Substitutions in a nanobody directed against a VOC family protein

The target was a VOC family protein from Actinomycetota, possibly a single domain of it, with the sequence: MFNRMHHVCIVVKDITAAEKYYESVGIGPWLDYPPLADYVELDVPDLDGFMSTQYRYINIDNMQIQLCQPGPGTPQAKFLAEHGEGVFHLGFEVADCDASEASARADGMEVLMRGRRSDGSGFTYFDTPGAGVVLEIRQSPK

The starting nanobody, numbered sequentially along its chain rather than by an antibody scheme, was: QVQLQESGGGLVQPGGSLRLSCAASGTILSRNTNGWYRQAPGKERELVASITGRGSTKYAESVEGRFTISRDNVKNTLYLQMNSLKPEDTAMYYCRDSPNPSWGQGTQVTVSS

Predicted structure:
Amino acid sequence: MFNRMHHVCIVVKDITAAEKYYESVGIGPWLDYPPLADYVELDVPDLDGFMSTQYRYINIDNMQIQLCQPGPGTPQAKFLAEHGEGVFHLGFEVADCDASEASARADGMEVLMRGRRSDGSGFTYFDTPGAGVVLEIRQSPK
Amino acid sequence: QVQLQESGGGLVQPGGSLRLSCAASGTILSRNTNGWYRQAPGKERELVASITGRGSTKYAESVEGRFTISRDNVKNTLYLQMNSLKPEDTAMYYCRDSPNPSWGQGTQVTVSS
């Protein structure tokens, strides 16, 4: 399941300043992330923090880079407080988020947060203690 | 259609207790993060307490140690036990199921001597 890399997510303190810096070095333009309100299932540590998190993205060749300015109480905000700005997670495309999540849980991985749209697409983040970065599986909307 | 029905509010003296209930239909509360919010007249709605699908809880500083959020997954019902009530707890209380953007009618809590 961790064999189709989709994106790298960088947590930053000020997403507007980060966008401007990257544009000044030729990485841009940045796009607004799709609305977080499309999830019909949402199990996250802090709902208001999750919904207030800002995302931007850019597709470069076959990869996506995301910028994240986290809302309070999110895992990304904890990362920012403990480690500063940096790469928070790696995202991997999967065909079926529920099937892949079940397989990862059977292998002993712990779910950090998850969301699902009405078509079953969405995301799951896994806790990766001692491994440096969070791993995400994601399924694109149909 | 998701429906959330708050109940259990009322008039109570300072130091008293109330238990709020939120019966849910059209959603399974245990799959989502749920929360209780409150809004006093002329103020913004604020988070009081939340509980994740896995059962982890968080509280606003103003209510920690006095309020307890819980969920009955069989009845699909969210609760807020409110102890040691103070006049500043007077507000309309609303429950929320995280993906549902709609608010219910709420339940009024009034703390006065």

Every structure and outcome described here came from computational prediction, and binding was never measured.

The first candidate carried S98R in CDR3 and was predicted to boost binding. Ser98 had hydrogen bonded to the backbone of the target's Leu42 and rested against Leu42 and Leu47, whereas Arg98 only grazed Val40 and Leu47. The benefit probably arose nearby: the binder's Arg96 gained a salt bridge to the target's Asp48, and its Pro99 shifted from Val40 and Glu41 to the hydrophobic Leu42 and Met51. This candidate became the parent.

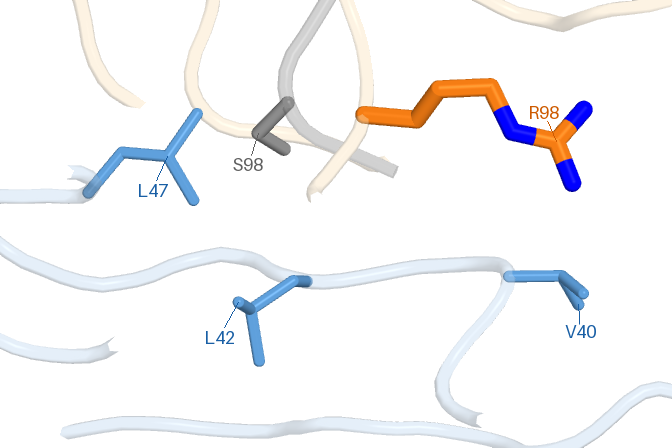
S98R beside the target's Val40, Leu42 and Leu47, with the old side chain in gray, the new one in orange and target residues in blue. Throughout, dashed lines are the polar contacts of just the one model drawn; the discussion ignores those that don't recur across predictions.

With R54W in CDR2, predicted affinity was much lower. Arg54 had formed a salt bridge with the target's Asp43 and lain against Val111, and the tryptophan variant could not be placed on the target with confidence. An indole offers hydrophobic surface but no charge, so the loss of a cationic partner for Asp43 was a plausible cause. The parent was retained.

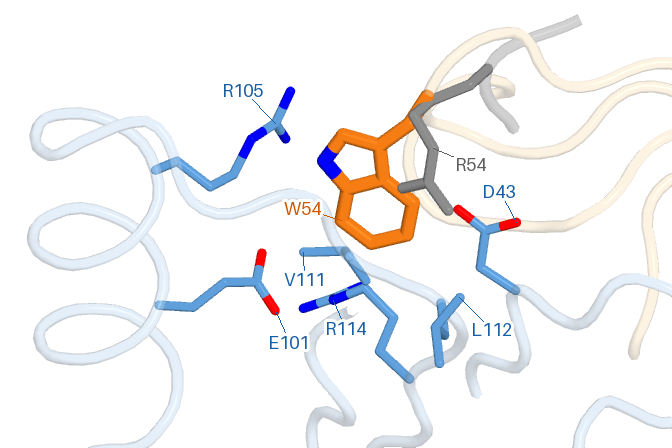
R54W among target residues including Asp43, Arg105, Val111 and Leu112.

Combining N32S in CDR1 with R96W in CDR3 gave a candidate that underperformed badly in silico. In the parent, Asn32 contacted the target's Glu41 and hydrogen bonded to the Leu42 backbone, while Arg96 lay along Leu47 and paired with Asp48. Serine has a shorter reach than asparagine and tryptophan cannot form a salt bridge, so either might have been responsible. No reliable binding mode emerged, and both were discarded.

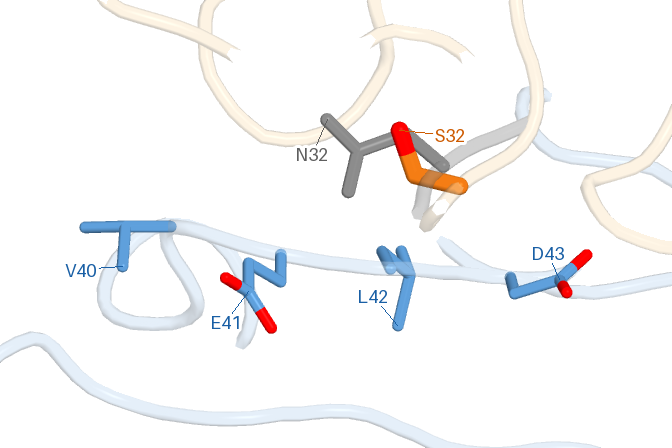
N32S near the target's Val40, Glu41, Leu42 and Asp43, with the variant superimposed on the parent's pose.

T33P in CDR1 and K58P in CDR2 were together predicted to destabilize the complex severely. Thr33 had made a main-chain hydrogen bond with the target's Leu42, in the manner of paired strands, and another hydrogen bond to the Val44 backbone. Lys58 had formed a salt bridge with Asp46 and a hydrogen bond to the Gly73 backbone. Proline lacks an amide hydrogen and restricts the chain, so it could have disrupted either site. The pose became uncertain and the pair was dropped.

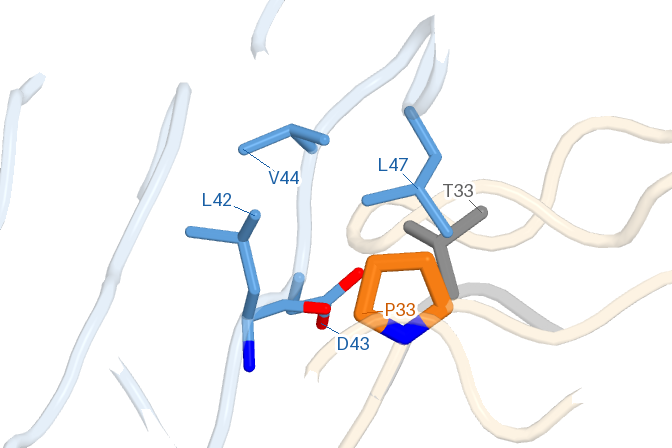
T33P near the target's Leu42, Asp43, Val44 and Leu47, overlaid on the parent's pose.

The candidate bearing R31S in CDR1 was expected to be a far weaker binder. Arg31 had lain against the target's Glu41 and formed a salt bridge with it, although it also approached the like-charged Arg114. With serine, the model found no dependable docking. The attraction to Glu41 apparently outweighed any repulsion from Arg114, and the arginine stayed.

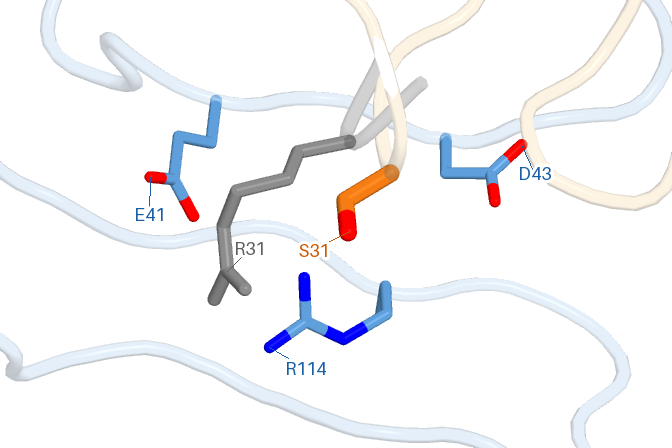
R31S with the target's Glu41, Asp43 and Arg114, shown with the variant fitted onto the parent's pose.

R54M in CDR2, paired with N100Q in CDR3, was predicted to diminish binding greatly. Met54 merely brushed the target's Asp43 and Arg105, and both the salt bridge and the Val111 contact of Arg54 were gone. Gln100 sat more closely against the target's Ala37 than Asn100 had, and the binder's Arg98 settled against Val40, but these gains evidently did not compensate. Since methionine is long and flexible but neutral, the result was consistent with a need for positive charge near Asp43, although R54M was not isolated. Neither substitution was kept.

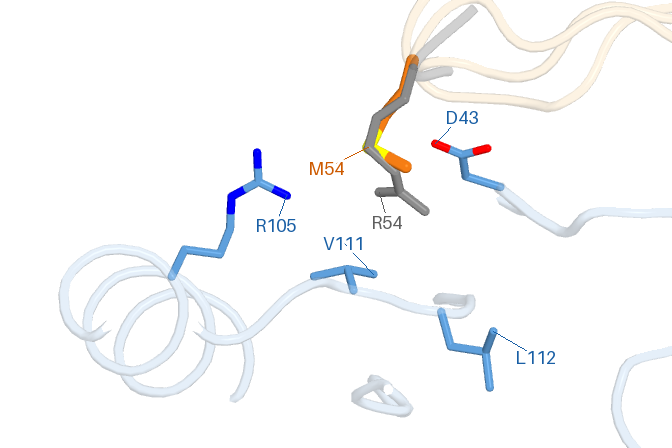
R54M beside the target's Asp43, Arg105, Val111 and Leu112.

Predicted affinity was also far lower for R54Y combined with R98E, and the complex could not be modelled with confidence. Tyrosine removed the charge that had paired with the target's Asp43. Glutamate replaced an arginine that had only skimmed Val40 and Leu47, and brought negative charge toward a surface already bearing Glu41, Asp43, Asp46 and Asp48. Either change could have been damaging, and the parent was unchanged.

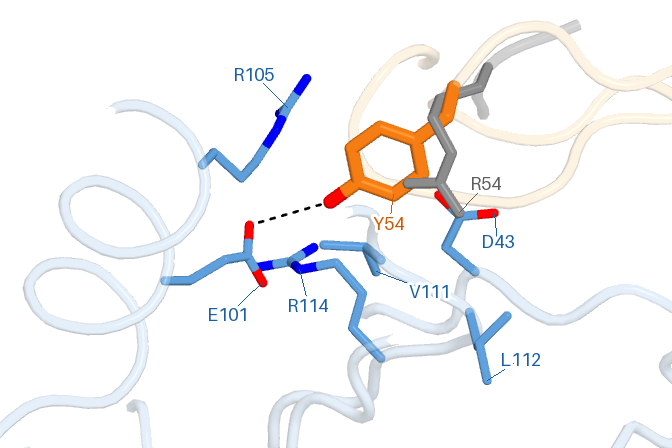
R54Y among target residues including Asp43, Arg105, Val111 and Arg114.

N32S on its own markedly underperformed the parent in silico, leaving no trustworthy pose. The shorter serine presumably could not reproduce the hydrogen bond from Asn32 to the target's Leu42 backbone or its contact with Glu41. This substitution was therefore sufficient for a large predicted loss, and the earlier double substitution said little about R96W. Asn32 was retained.

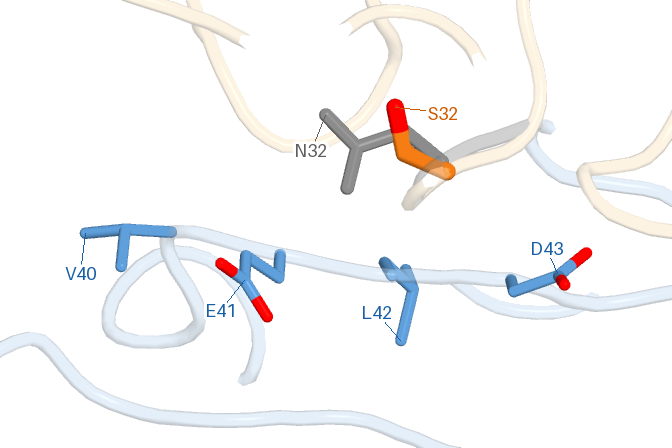
N32S facing the target's Val40 to Asp43, with the variant placed on the parent's pose.

A candidate with T33A and R96N was expected to be a much weaker binder and had no well-defined position on the target. Alanine could in principle preserve the main-chain bond to the target's Leu42, but it lacks the threonine hydroxyl, a likely partner for the Val44 backbone. Asparagine is shorter than Arg96 and uncharged, and so was unlikely to replace its contacts with Leu47 and Asp48. The two effects could not be separated, and both substitutions were set aside.

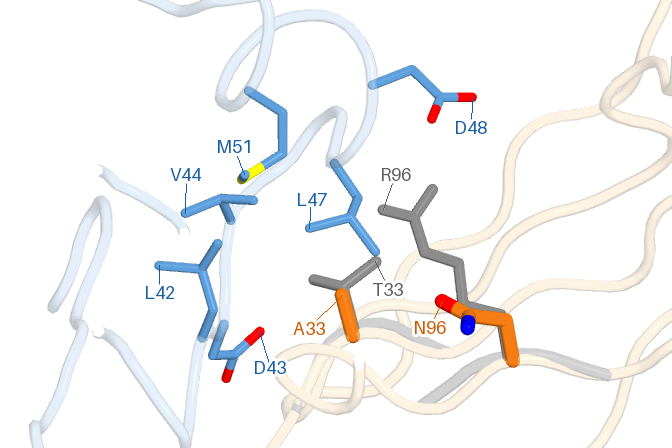
T33A and R96N with the target's Leu42, Val44, Leu47 and Asp48, superimposed on the parent's pose.

Introducing R31A with N100D was predicted to destabilize the complex strongly, and no credible pose was obtained. Alanine, like serine before it, could not form the salt bridge to the target's Glu41, which may alone have explained the result. Asn100 had made only a marginal contact with Ala37, but aspartate added negative charge near an acidic site and may have contributed. The parent stood.

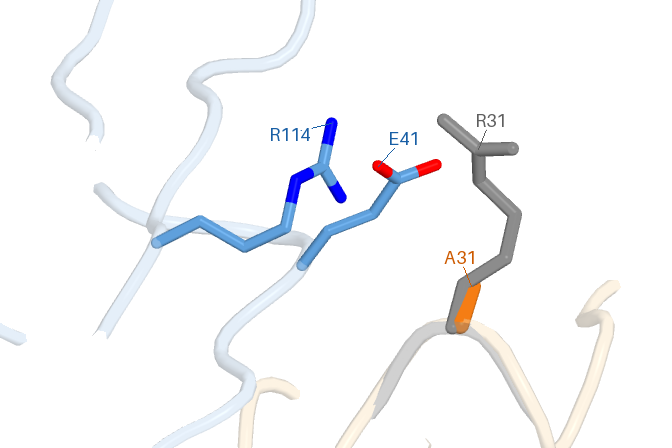
R31A near the target's Glu41 and Arg114, with the variant overlaid on the parent's pose.

For R96Y alone, predicted affinity was sharply lower. Arginine had suited the start of this target helix, since its aliphatic portion could lie on Leu47 while its charged tip met Asp48. Tyrosine might supply the hydrophobic contact but not the charge, and its rigid ring may have fitted poorly. The variant's placement was unreliable, so these explanations remained inferences, and Arg96 was kept.

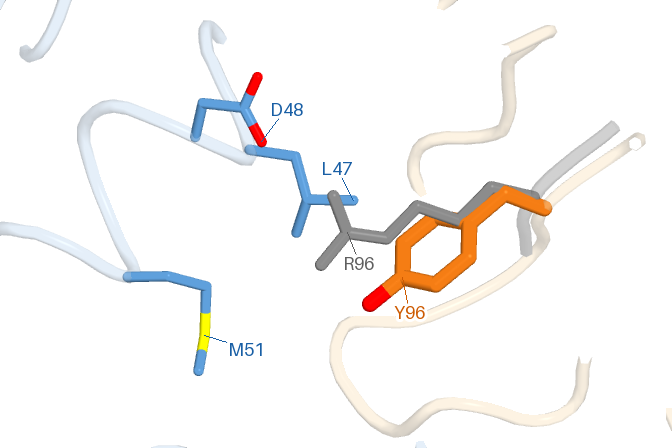
R96Y beside the target's Leu47, Asp48 and Met51.

T52R in CDR2, together with N100A, outperformed the parent in silico. Thr52 had been at the limit of contact with the target's Asp43, Val44 and Pro45. Arg52 lay against all three, formed a salt bridge with Asp43, and hydrogen bonded to the backbones of Asp43, Val44 and Leu112, a role well suited to a long side chain with several donors. The binder's Arg54 gave up its contacts with Asp43 and Val111 and approached the like-charged Arg105, so Asp43 had in effect exchanged one arginine for another. Lys58 lost its bond to Gly73, Arg98 gained a backbone hydrogen bond and closer contact with Val40, and Ala100 made no persistent contact. Arg52 was the likelier source of the gain, though it was not tested alone, and both substitutions passed into the new parent.

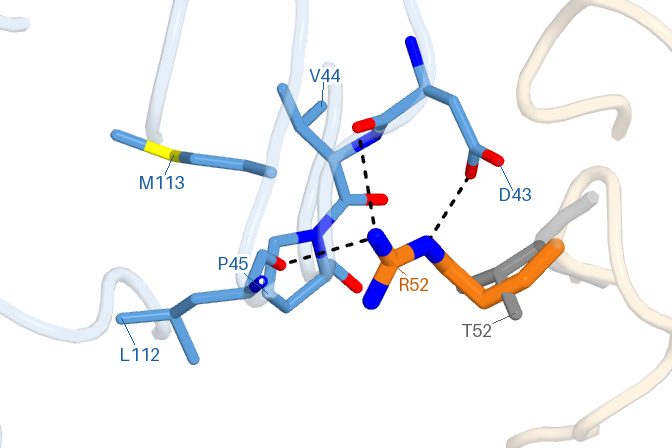
T52R with the target's Asp43, Val44, Pro45, Leu112 and Met113.

The combination of N32T and R52A was predicted to diminish binding severely. Alanine could make none of the side-chain bonds that Arg52 had formed around the target's Asp43, and the short, branched threonine may have failed to reach the Leu42 backbone as Asn32 did. With no convincing pose and both sites altered, the loss could not be apportioned. Neither change was adopted.

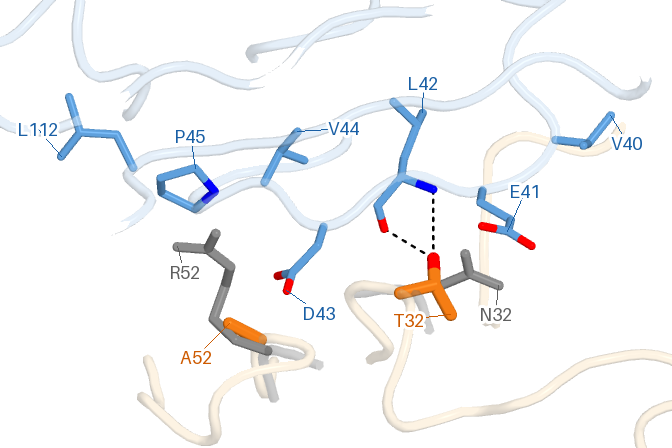
R52A and N32T with the target's Val40 to Pro45 and Leu112.

With R98A and P99V in CDR3, the candidate was expected to be a stronger binder. Arg98 had contacted the target's Val40 and hydrogen bonded to its backbone, while Pro99 had covered Leu42, Leu47 and Met51. After the change, Ala98 nestled against Leu42 and Leu47, and Val99 lay on Val40 and Glu41, much as Ser98 and Pro99 had in the starting nanobody. The Arg96 salt bridge to Asp48 persisted. A methyl group probably suited the two leucines, although the contacts did not fully explain the gain and neither substitution was isolated. This candidate replaced the parent.

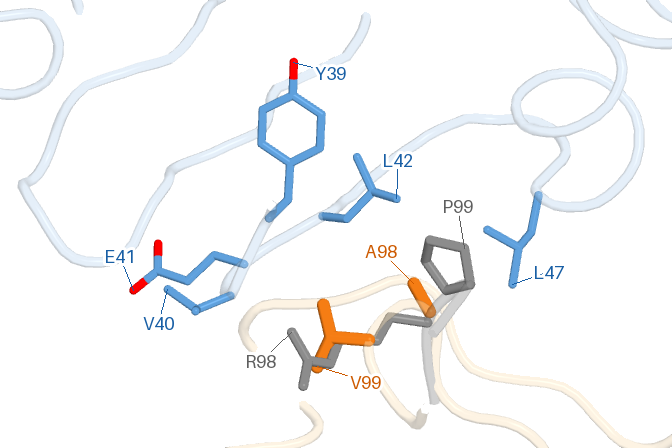
P99V and R98A with the target's Tyr39, Val40, Glu41, Leu42 and Leu47, the former binder being superimposed on the new pose.

N32F combined with A98D underperformed heavily in silico and yielded no secure pose. The phenylalanine side chain could not replace the hydrogen bond from Asn32 to the target's Leu42 backbone, and aspartate put a charge where Ala98 had met Leu42 and Leu47. Either could have accounted for the loss, and both were rejected.

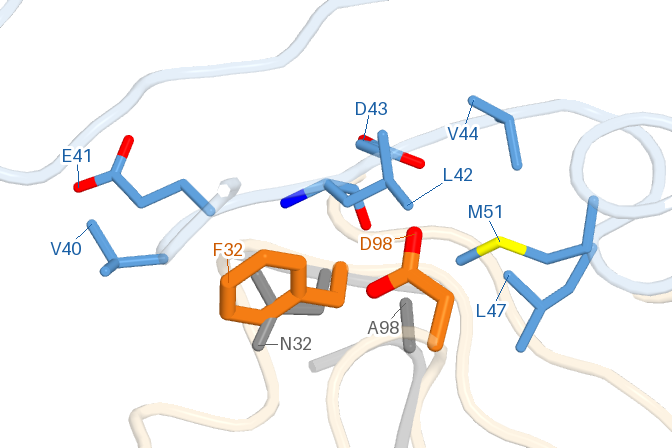
A98D and N32F near target residues including Glu41, Leu42, Leu47 and Met51, overlaid on the parent's pose.

The best design overall was thus the candidate produced by R98A and P99V, which differed from the start by T52R, S98A, P99V and N100A. Its interface was modelled with confidence, and its predicted affinity was far higher than that of the starting nanobody. Its sequence was: QVQLQESGGGLVQPGGSLRLSCAASGTILSRNTNGWYRQAPGKERELVASIRGRGSTKYAESVEGRFTISRDNVKNTLYLQMNSLKPEDTAMYYCRDAVAPSWGQGTQVTVSS

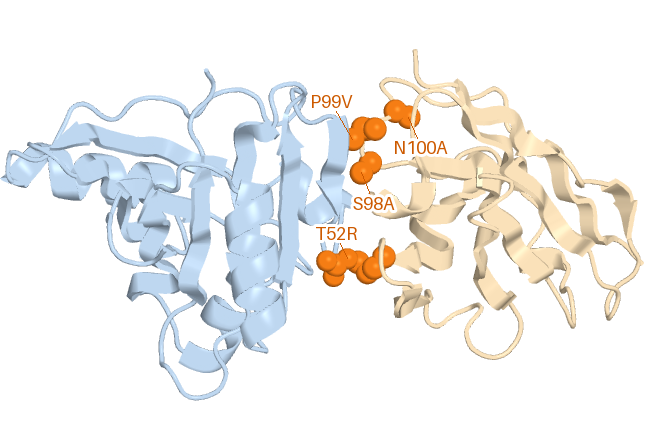
The whole final complex, with the target in pale blue, the binder in pale orange and side chains that differ from the start as orange spheres.

Taken together, the predictions favored a binder that met the acidic stretch from the target's Val40 to Asp48 with long, positively charged side chains: Arg31 for Glu41, Arg52 for Asp43, Lys58 for Asp46 and Arg96 for Asp48. Single substitutions supported this most directly at positions 31 and 96, and at position 54 while that arginine was the partner of Asp43. The exposed target backbone at Leu42 and Val44 was best served by the polar Asn32 and Thr33. The binder's framework Tyr37 and CDR2 Gly53 also hydrogen bonded to Asp48 and Asp43, respectively, but were never varied. Compact nonpolar residues at positions 98 and 99 suited the target's Leu42, Leu47 and Val40, while position 100 needed no steady contact. The predictions disfavored neutral or aromatic replacements for the salt-bridging arginines and any tested replacement of Asn32. Prolines at positions 33 and 58 and acidic residues in CDR3 also appeared best avoided, although these were examined only alongside other substitutions.